Scientist: The target is a thermonuclease family protein from Desulfovibrionaceae: MDAVVMRIVDGDTIIVDIPDLPPVIGKNIGIRISGCDTPELHDKRPEMRTLAIQAKHFVTTLLQGRKIRLKNIKRGKYFRLIADVEVGESSLSTLLIDKGFARPYSGGKRNW

The starting antibody Fv, numbered sequentially along its heavy (H:) and light (L:) chains, is: VH: QVQLKQSDAELVKPGASVKISCKASGYIFADYAIHWVKQKPEQGLDWIGYIFPARGQLKYNEKFKDKVTLTADKSSSTASMHLNSLTSEDSAVYFCKRIRGFTDYWGQGTTLTVSS VL: DILMTQSHKFMSTSVGDRVSITCKASQDVGMLLAWYQQKPGRSPKVLIYSASNRHTGVPDRFTGSGSGTDFTLTISNVQSEDLTDYFCQQDVWTPETFGVGTKLELK

Co-folded model of the target and the binder:
């Protein structure tokens, strides 16, 4: 399912429009990137806040001007979806993990 | 303090094999990839590949996939690069590095000299 | 593979001068380009990440600019310790690729 990036919330959360859906469910939709977890922007530890800011910057720069594809879409909380995000032929969660912006995550307790 | 301590310089003959090691400390070794880079004198840097210790995931630059084998030992926090069938073209300084976001930490380098 | 081209292998300058080192990517890398400094016998040290962000502890005289395919590292008020090697790098797409480097020399 194709999507247009509207803004980056943090390293593992983005806001998109999904043109193929009705506006009530396809506009301004939060996507939690499946399979990874980035540090929180408000983490009390300075080095974790720095990494969170860097992760957000990486995703912002990577997705700028690029079409993305959502796969394996699942329902999240508060009208947020959980999905695999593809940019070009690459998995965004794999890029984030491989470069140390994120840790692998499939649910449960976050370990930062 | 993140530290990557590489093994000592090697002088070897053509056709031999060598193992270059990279011992990590100051972070959770299993959680981050170790990347390897080759630097020949008066030439640029070539990325060799990475190993992710927790997952055993490997990625090789196609240029090196028949030359290099990457391994990691979680119990000793040590990544190793095995080079086979050495030639003078393998003479270089080899670096390990750990990437975390936009920050990387490099080992001190290991000089490999292949001399006939 | 994304080819990173630094058009000058050597550049001559004087202490106190302003110098600009260029790097061209064969494909659009957005802002995800790094600049490294390497002194003889040492490992590379990141100066600039994401085209324009100075890494911690890097003096203000180092400035990165550009996006897409064309990037510049500018050193204002060159110091004697700056007379060494500089590489650009992209690490967004595999394989990671580096420029061949530019050596900054005393005029």
């Amino acid at each position: 399912m194709d999507a247009v990036v509207m803004r980056i919330v943090d390293g593992d959360t983005i806001i998109v429009d999904i043109p193929d859906l009705p506006p009530v469910i396809g506009k301004n939709i939060g996507i939690r990137i499946s399979g990874c977890d980035t540090p929180e922007l408000h983490d009390k530890r300075p080095e974790m806040r720095t990494l969170a800011i860097q992760a957000k910057h990486f995703v912002t720069t990577l997705l700028q001007g690029r079409k993305i594809r959502l796969k394996n879409i699942k329902r999240g909380k508060y009208f947020r979806l959980i999905a695999d995000v593809e940019v070009g032929e690459s998995s965004l969660s794999t890029l984030l993990i491989d470069k140390g912006f994120a840790r692998p995550y499939s649910g449960g307790k976050r370990n930062w | 303090q993140v530290q990557l301590k590489q093994s000592d310089a090697e002088l070897v003959k053509p056709g031999a094999s060598v193992k270059i090691s990279c011992k990590a400390s100051g972070y959770i070794f299993a959680d981050y990839a170790i990347h390897w880079v080759k630097q020949k004198p008066e030439q640029g840097l070539d990325w060799i590949g990475y190993i992710f210790p927790a997952r055993g995931q490997l990625k090789y630059n196609e240029k090196f996939k028949d030359k290099v084998t990457l391994t990691a030992d979680k119990s000793s926090s040590t990544a190793s690069m095995h080079l086979n069938s050495l030639t003078s073209e393998d003479s270089a300084v080899y670096f390990c590095k750990r990437i975390r976001g936009f920050t990387d930490y490099w080992g001190q380098g290991t000089t490999l000299t292949v001399s006939s | 593979d994304i080819l990173m081209t630094q058009s000058h292998k050597f550049m001559s300058t004087s202490v106190g001068d302003r110098v600009s080192i260029t790097c061209k990517a064969s494909q659009d890398v957005g802002m995800l380009l790094a600049w490294y400094q390497q002194k003889p016998g040492r490992s590379p040290k990141v100066l600039i990440y994401s085209a324009s962000n100075r890494h911690t502890g890097v003096p203000d005289r180092f400035t990165g600019s550009g996006s897409g395919t064309d990037f510049t590292l500018t050193i204002s008020n060159v110091q004697s310790e700056d007379l060494t090697d500089y590489f650009c790098q992209q690490d967004v797409w595999t394989p990671e690729t580096f420029g061949v480097g530019t050596k900054l020399e005393l005029k």

Colleague: All structures and binding effects here are computed, with none tested experimentally.

Scientist: H:Arg55 forms a salt bridge with target Asp98, and H:Arg100 rests on target Leu51. Is H:p.Arg55Pro with H:p.Arg100Val bad news for binding?

Colleague: Neither good nor bad, by prediction. Valine still covers Leu51, and H:Lys59 takes over the salt bridge, probably compensating. The starting design remains the template.

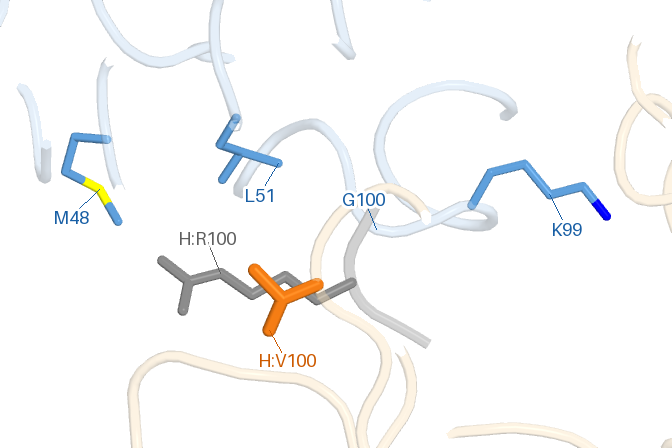
H:p.Arg100Val near target Leu51, with the old side chain gray, the new orange and the target blue. Only one of the repeated predictions is pictured each time, with dashes for its possible hydrogen bonds; some don't hold up in repeat predictions, and the text doesn't count them.

Scientist: L:Trp93 lies against target Leu62 and Arg66. Does L:p.Trp93His, with H:p.Arg55Phe replacing that bridging arginine, make a better or worse binder?

Colleague: A far worse one, as modelled. Phenylalanine meets target Pro104, while histidine only grazes Ser90. Since losing H:Arg55 was tolerated before, I suspect the missing tryptophan.

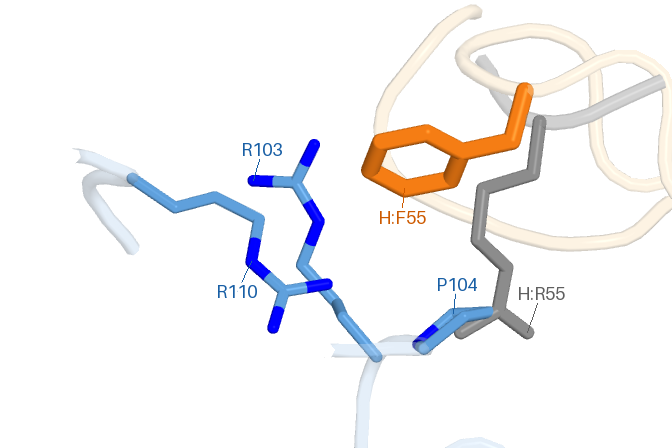
H:p.Arg55Phe near target Arg103 and Pro104, with the old binder overlaid on the new pose.

Scientist: H:Asp31 pairs with target Arg103, and L:Asp28 skims Arg66. Could H:p.Asp31Asn with L:p.Asp28Ser boost binding?

Colleague: No, predicted binding stays level. Serine still skims Arg66 and asparagine finds no stable partner, so that salt bridge seems dispensable.

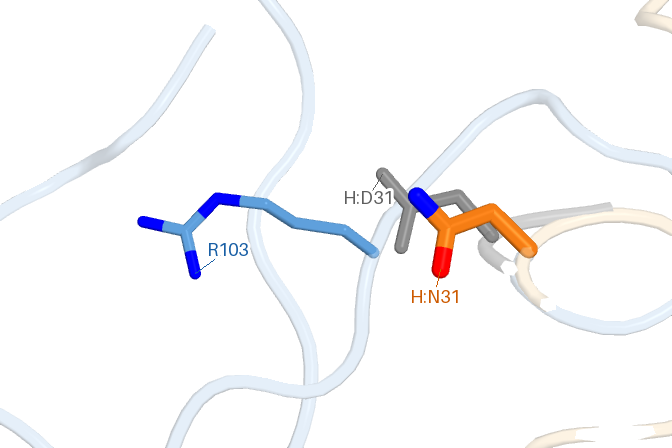
H:p.Asp31Asn beside target Arg103.

Scientist: Describe how H:p.Asp31Thr with H:p.Thr103Asn compares, replacing the same aspartate and a threonine that brushes target Gln54.

Colleague: It is expected to bind like the template. The salt bridge disappears again and asparagine only brushes Gln54, suggesting both positions are peripheral.

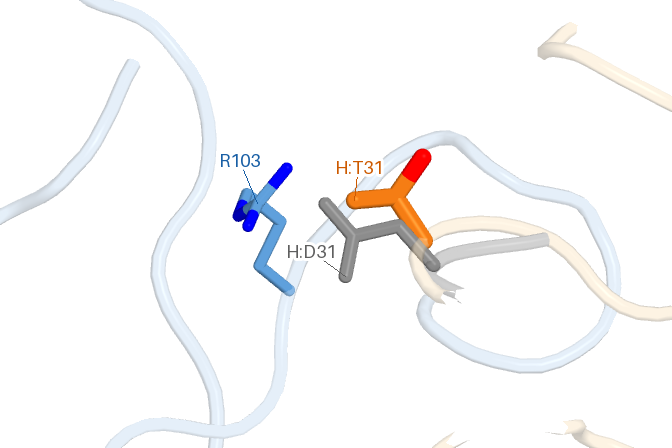
H:p.Asp31Thr beside target Arg103.

Scientist: H:Ile99 leans on target Lys99, and L:Ser50 hydrogen-bonds to His57. Is H:p.Ile99Phe with L:p.Ser50Ala bad news?

Colleague: Yes, very bad in the prediction. Phenylalanine still reaches Lys99, but alanine cannot make the hydrogen bond, and H:Phe102 leaves His57. Either added bulk or the lost hydroxyl could be responsible.

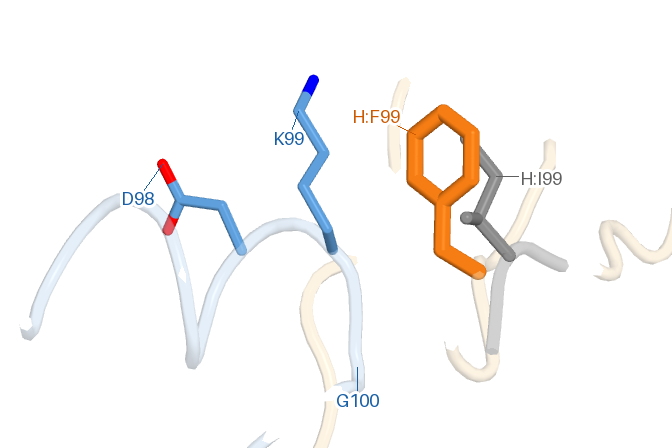
H:p.Ile99Phe near target Asp98, Lys99 and Gly100.

Scientist: H:Thr103 and framework residue L:Tyr49 both graze target Gln54. Better or worse with H:p.Thr103Ser and L:p.Tyr49Trp?

Colleague: Neither; computed binding is comparable. Serine still grazes Gln54, while tryptophan covers Gln54 and His57. Extra contact here apparently adds little.

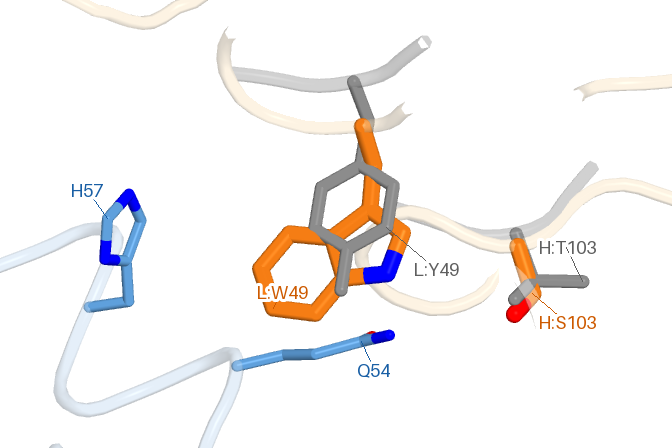
L:p.Tyr49Trp and H:p.Thr103Ser near target Gln54 and His57.

Scientist: H:Phe102 nestles among target Gln54, His57, Phe58 and Phe101, its backbone bonding to Gln54. Could H:p.Phe102Asn help, with L:p.Trp93Lys replacing the ring against Leu62 and Arg66?

Colleague: No, predicted binding falls sharply and the pose shifts. Asparagine hardly reaches the pocket, and lysine pairs with target Glu89. New polar contacts probably cannot replace two buried rings.

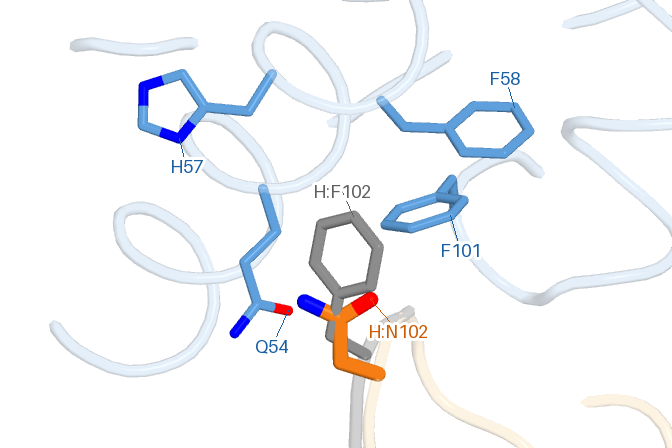
H:p.Phe102Asn among target Gln54, His57, Phe58 and Phe101.

Scientist: Describe H:p.Asp31Asn with L:p.Gly30Arg. The aspartate pairs with target Arg103; the glycine has no steady contact.

Colleague: It is predicted to bind more tightly and becomes the template. Asparagine hydrogen-bonds to Arg103, and H:Lys59 pairs with Asp98. Arginine bonds to the target's Gln64 backbone and lies along Arg66 despite their like charges. The asparagine gave no gain earlier, so the arginine's reach is the likelier cause.

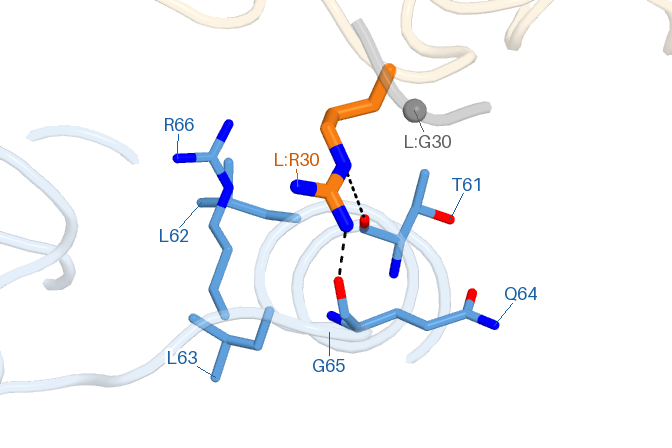
L:p.Gly30Arg near target Gln64 and Arg66.

Scientist: H:Gly101 now shares a backbone hydrogen bond with target Gly100, and H:Phe102 fills its pocket. Is H:p.Gly101Ala with H:p.Phe102Gly bad news?

Colleague: Yes, the prediction is far worse, with no reliable binding arrangement. Removing the ring plausibly costs the loop its anchor, though alanine may contribute.

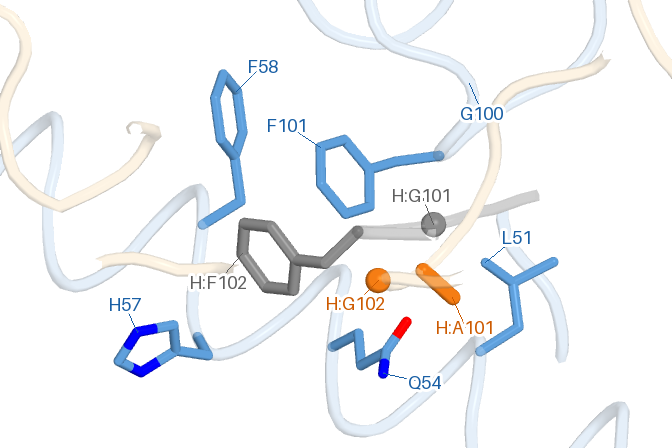
H:p.Gly101Ala and H:p.Phe102Gly overlaid on the earlier pose, near target Gln54, Phe58 and Phe101.

Scientist: L:Tyr49 grazes target Gln54, and L:Val92 skirts Phe58, Leu62, Leu95 and Lys99. Better or worse with L:p.Tyr49Asn and L:p.Val92Arg?

Colleague: Comparable, as modelled. Asparagine loses contact, while arginine covers Leu62 and bonds to Ser90. L:Trp93 leaves both and L:Asp91 loses its salt bridge, so gains and losses may cancel.

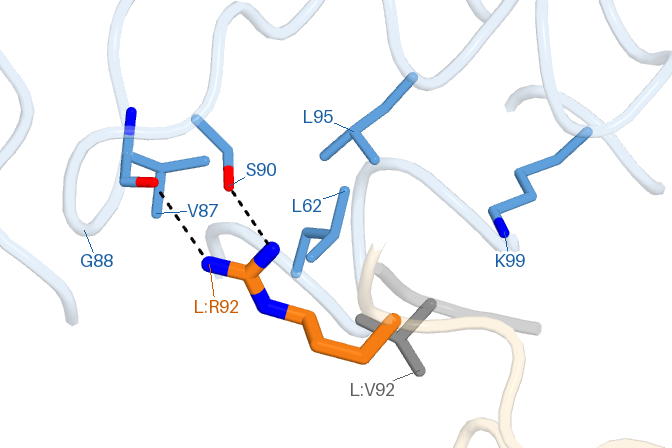
L:p.Val92Arg near target Leu62 and Ser90.

Scientist: H:Arg100 rests on target Glu47 and Leu51, and L:Asp91 pairs with Lys99. Could H:p.Arg100Asn with L:p.Asp91Glu boost binding?

Colleague: Yes, predicted binding improves, and this becomes the template. Both new residues touch the target only lightly, but H:Ile99 settles onto Lys99 and Gly100. The contacts don't clearly explain the gain, and neither change is isolated.

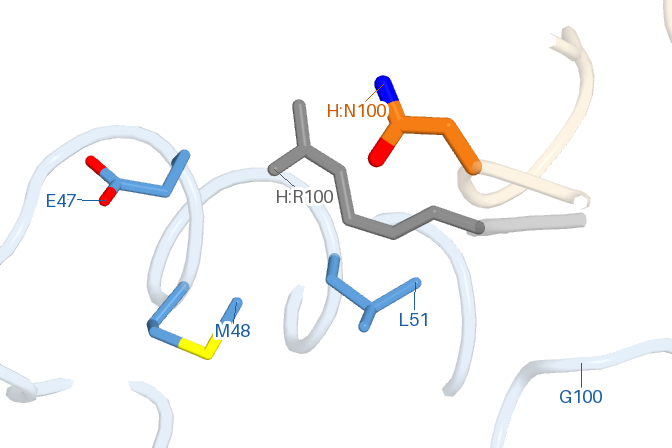
H:p.Arg100Asn near target Glu47 and Leu51.

Scientist: Describe H:p.Phe52Leu with H:p.Gly101Ala. The phenylalanine covers target Ile97 and Pro104; the glycine skims Leu51, Gln54, Lys99 and Phe101.

Colleague: It is expected to bind much more weakly. Leucine keeps only Pro104, and alanine presses on Gln54 and Phe101. H:Ile99 loses its packing and H:Phe102 its backbone bond, suggesting the added methyl displaces the loop.

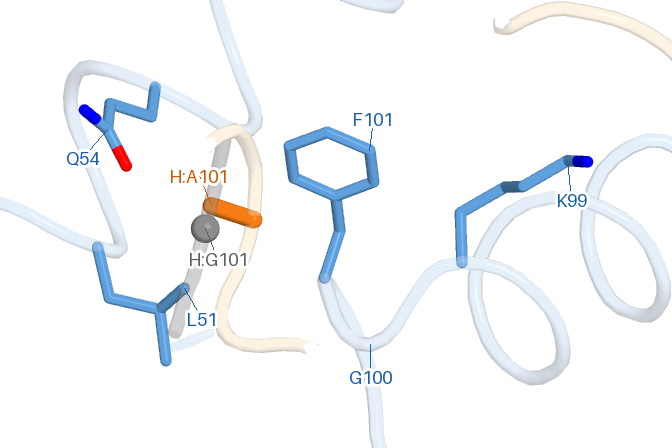
H:p.Gly101Ala near target Gln54 and Phe101.

Scientist: Is H:p.Gly101Ala at that lightly touching glycine bad news alongside L:p.Val29Ile, whose valine has no steady target contact?

Colleague: Yes, predicted binding weakens. Isoleucine makes no contact either. Alanine again presses on Gln54 and Phe101, and despite its backbone bond to target Gly100, H:Ile99 loses that residue. Space here seems tight.

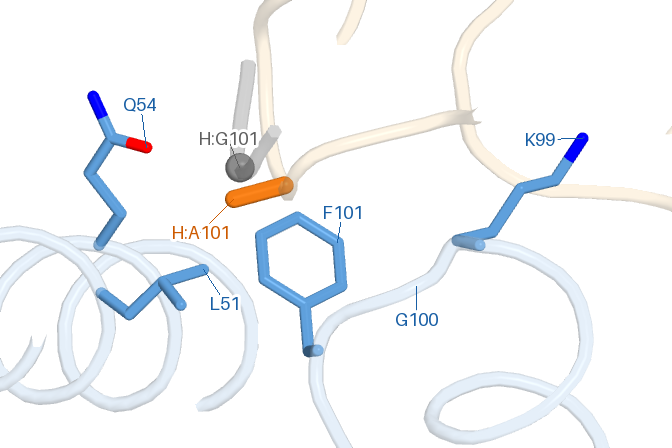
H:p.Gly101Ala near target Gln54, Gly100 and Phe101.

Scientist: Better or worse when H:p.Gly101Ala accompanies H:p.Phe102Tyr, changing both the glycine and the pocket ring?

Colleague: Far worse, by prediction. Tyrosine hydrogen-bonds to target His57 but loses Phe58 and the backbone bond to Gln54, while H:Ile99 loses its packing. Alanine may keep the ring from seating.

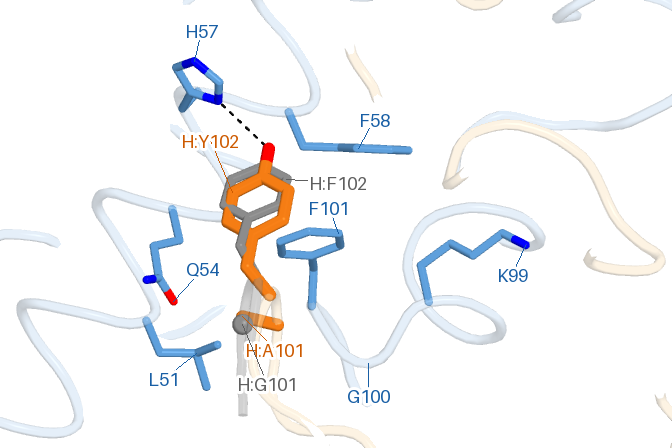
H:p.Phe102Tyr and H:p.Gly101Ala near target Gln54, His57, Phe58 and Phe101.

Scientist: H:Ala33 has no steady contact, and L:Met31 brushes target Thr61. Could H:p.Ala33Ile with L:p.Met31Thr boost binding?

Colleague: No, modelled binding stays level. Isoleucine just reaches Ile97, and threonine brushes Thr61. H:Ile99 loses its packing here too, so that loss alone probably doesn't explain the earlier drops.

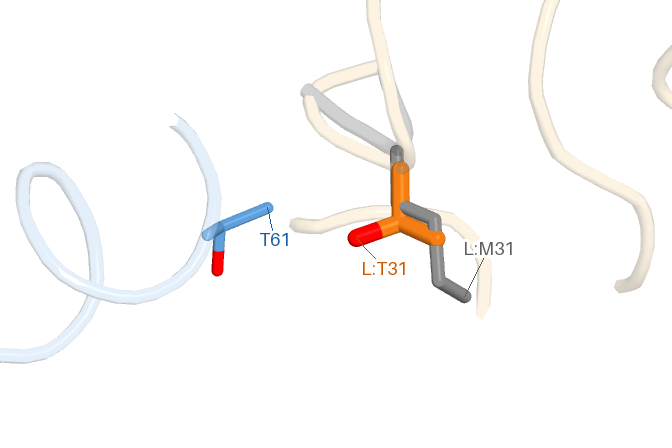
L:p.Met31Thr beside target Thr61.

Scientist: Describe H:p.Phe102Leu with L:p.Arg30Lys, replacing the pocket ring and the arginine lying on target Leu62 and Arg66.

Colleague: It is predicted to bind much more weakly. Leucine holds Gln54 but loses His57, Phe58 and Phe101, and lysine moves to Thr61. An underfilled pocket seems likely, though lysine may share responsibility.

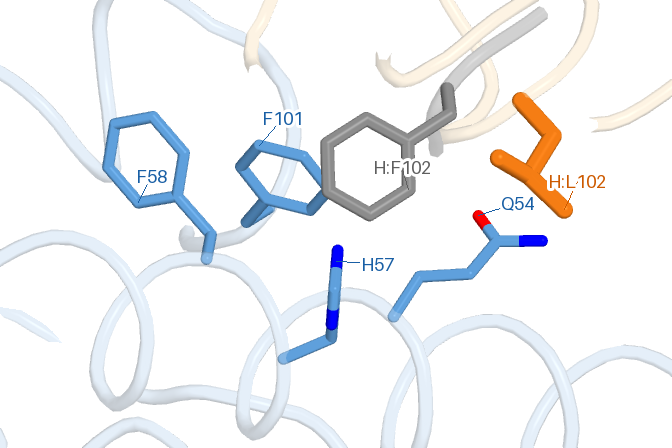
H:p.Phe102Leu among target Gln54, His57, Phe58 and Phe101.

Scientist: Is H:p.Phe102Tyr in that pocket bad news with L:p.Val92Thr, where valine skirts target Phe58, Leu62, Leu95 and Lys99?

Colleague: Neither good nor bad, as computed. Threonine sits like valine. Tyrosine keeps all the ring's contacts and hydrogen-bonds to His57 and the Phe58 backbone, while L:Ser50 loses its His57 bond. This points to alanine as the problem in the earlier tyrosine round.

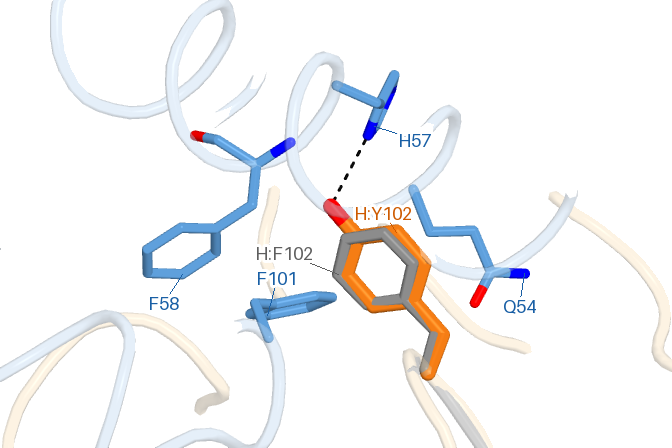
H:p.Phe102Tyr among target Gln54, His57, Phe58 and Phe101.

Scientist: At those same pocket and edge positions, better or worse with H:p.Phe102Ile and L:p.Val92Met?

Colleague: Far worse, in the prediction. Methionine makes a backbone bond to target Ser90, but isoleucine retains only Gln54. As with leucine, hydrophobicity without a flat ring appears insufficient.

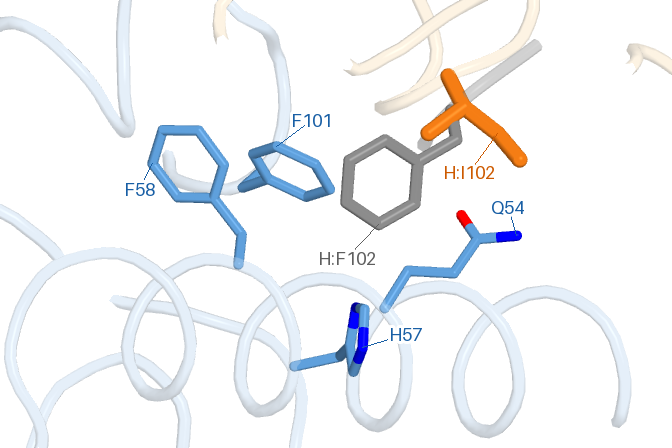
H:p.Phe102Ile among target Gln54, His57, Phe58 and Phe101.

Scientist: Which design is best overall?

Colleague: The template carrying H:p.Asp31Asn, H:p.Arg100Asn, L:p.Gly30Arg and L:p.Asp91Glu, predicted to bind better than the start, with a confidently modelled interface: VH: QVQLKQSDAELVKPGASVKISCKASGYIFANYAIHWVKQKPEQGLDWIGYIFPARGQLKYNEKFKDKVTLTADKSSSTASMHLNSLTSEDSAVYFCKRINGFTDYWGQGTTLTVSS VL: DILMTQSHKFMSTSVGDRVSITCKASQDVRMLLAWYQQKPGRSPKVLIYSASNRHTGVPDRFTGSGSGTDFTLTISNVQSEDLTDYFCQQEVWTPETFGVGTKLELK

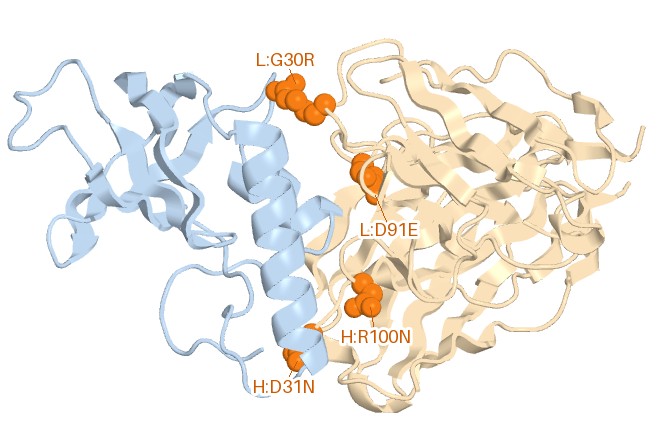
The final complex, target pale blue and binder pale orange, with changed side chains as orange spheres.

Scientist: What does this target want from a binder?

Colleague: The predictions favor phenylalanine or tyrosine at H:102, seated among target Gln54, His57, Phe58 and Phe101, with glycine at H:101. They also favor keeping L:Trp93, finally against Val87, Gly88 and Leu95, along with H:Phe52, H:Ile99 and L:Ser50, though these were only changed in pairs. Target Asp98 takes polar partners: H:Tyr50, H:Lys59 and L:Thr94.

Arginine at L:30 looks useful, as does asparagine at H:100 together with glutamate at L:91. Positions H:31, H:103 and L:49 appear tolerant. Avoid non-aromatic residues at H:102 and even a methyl at H:101, and don't assume that an extra contact or salt bridge improves predicted binding.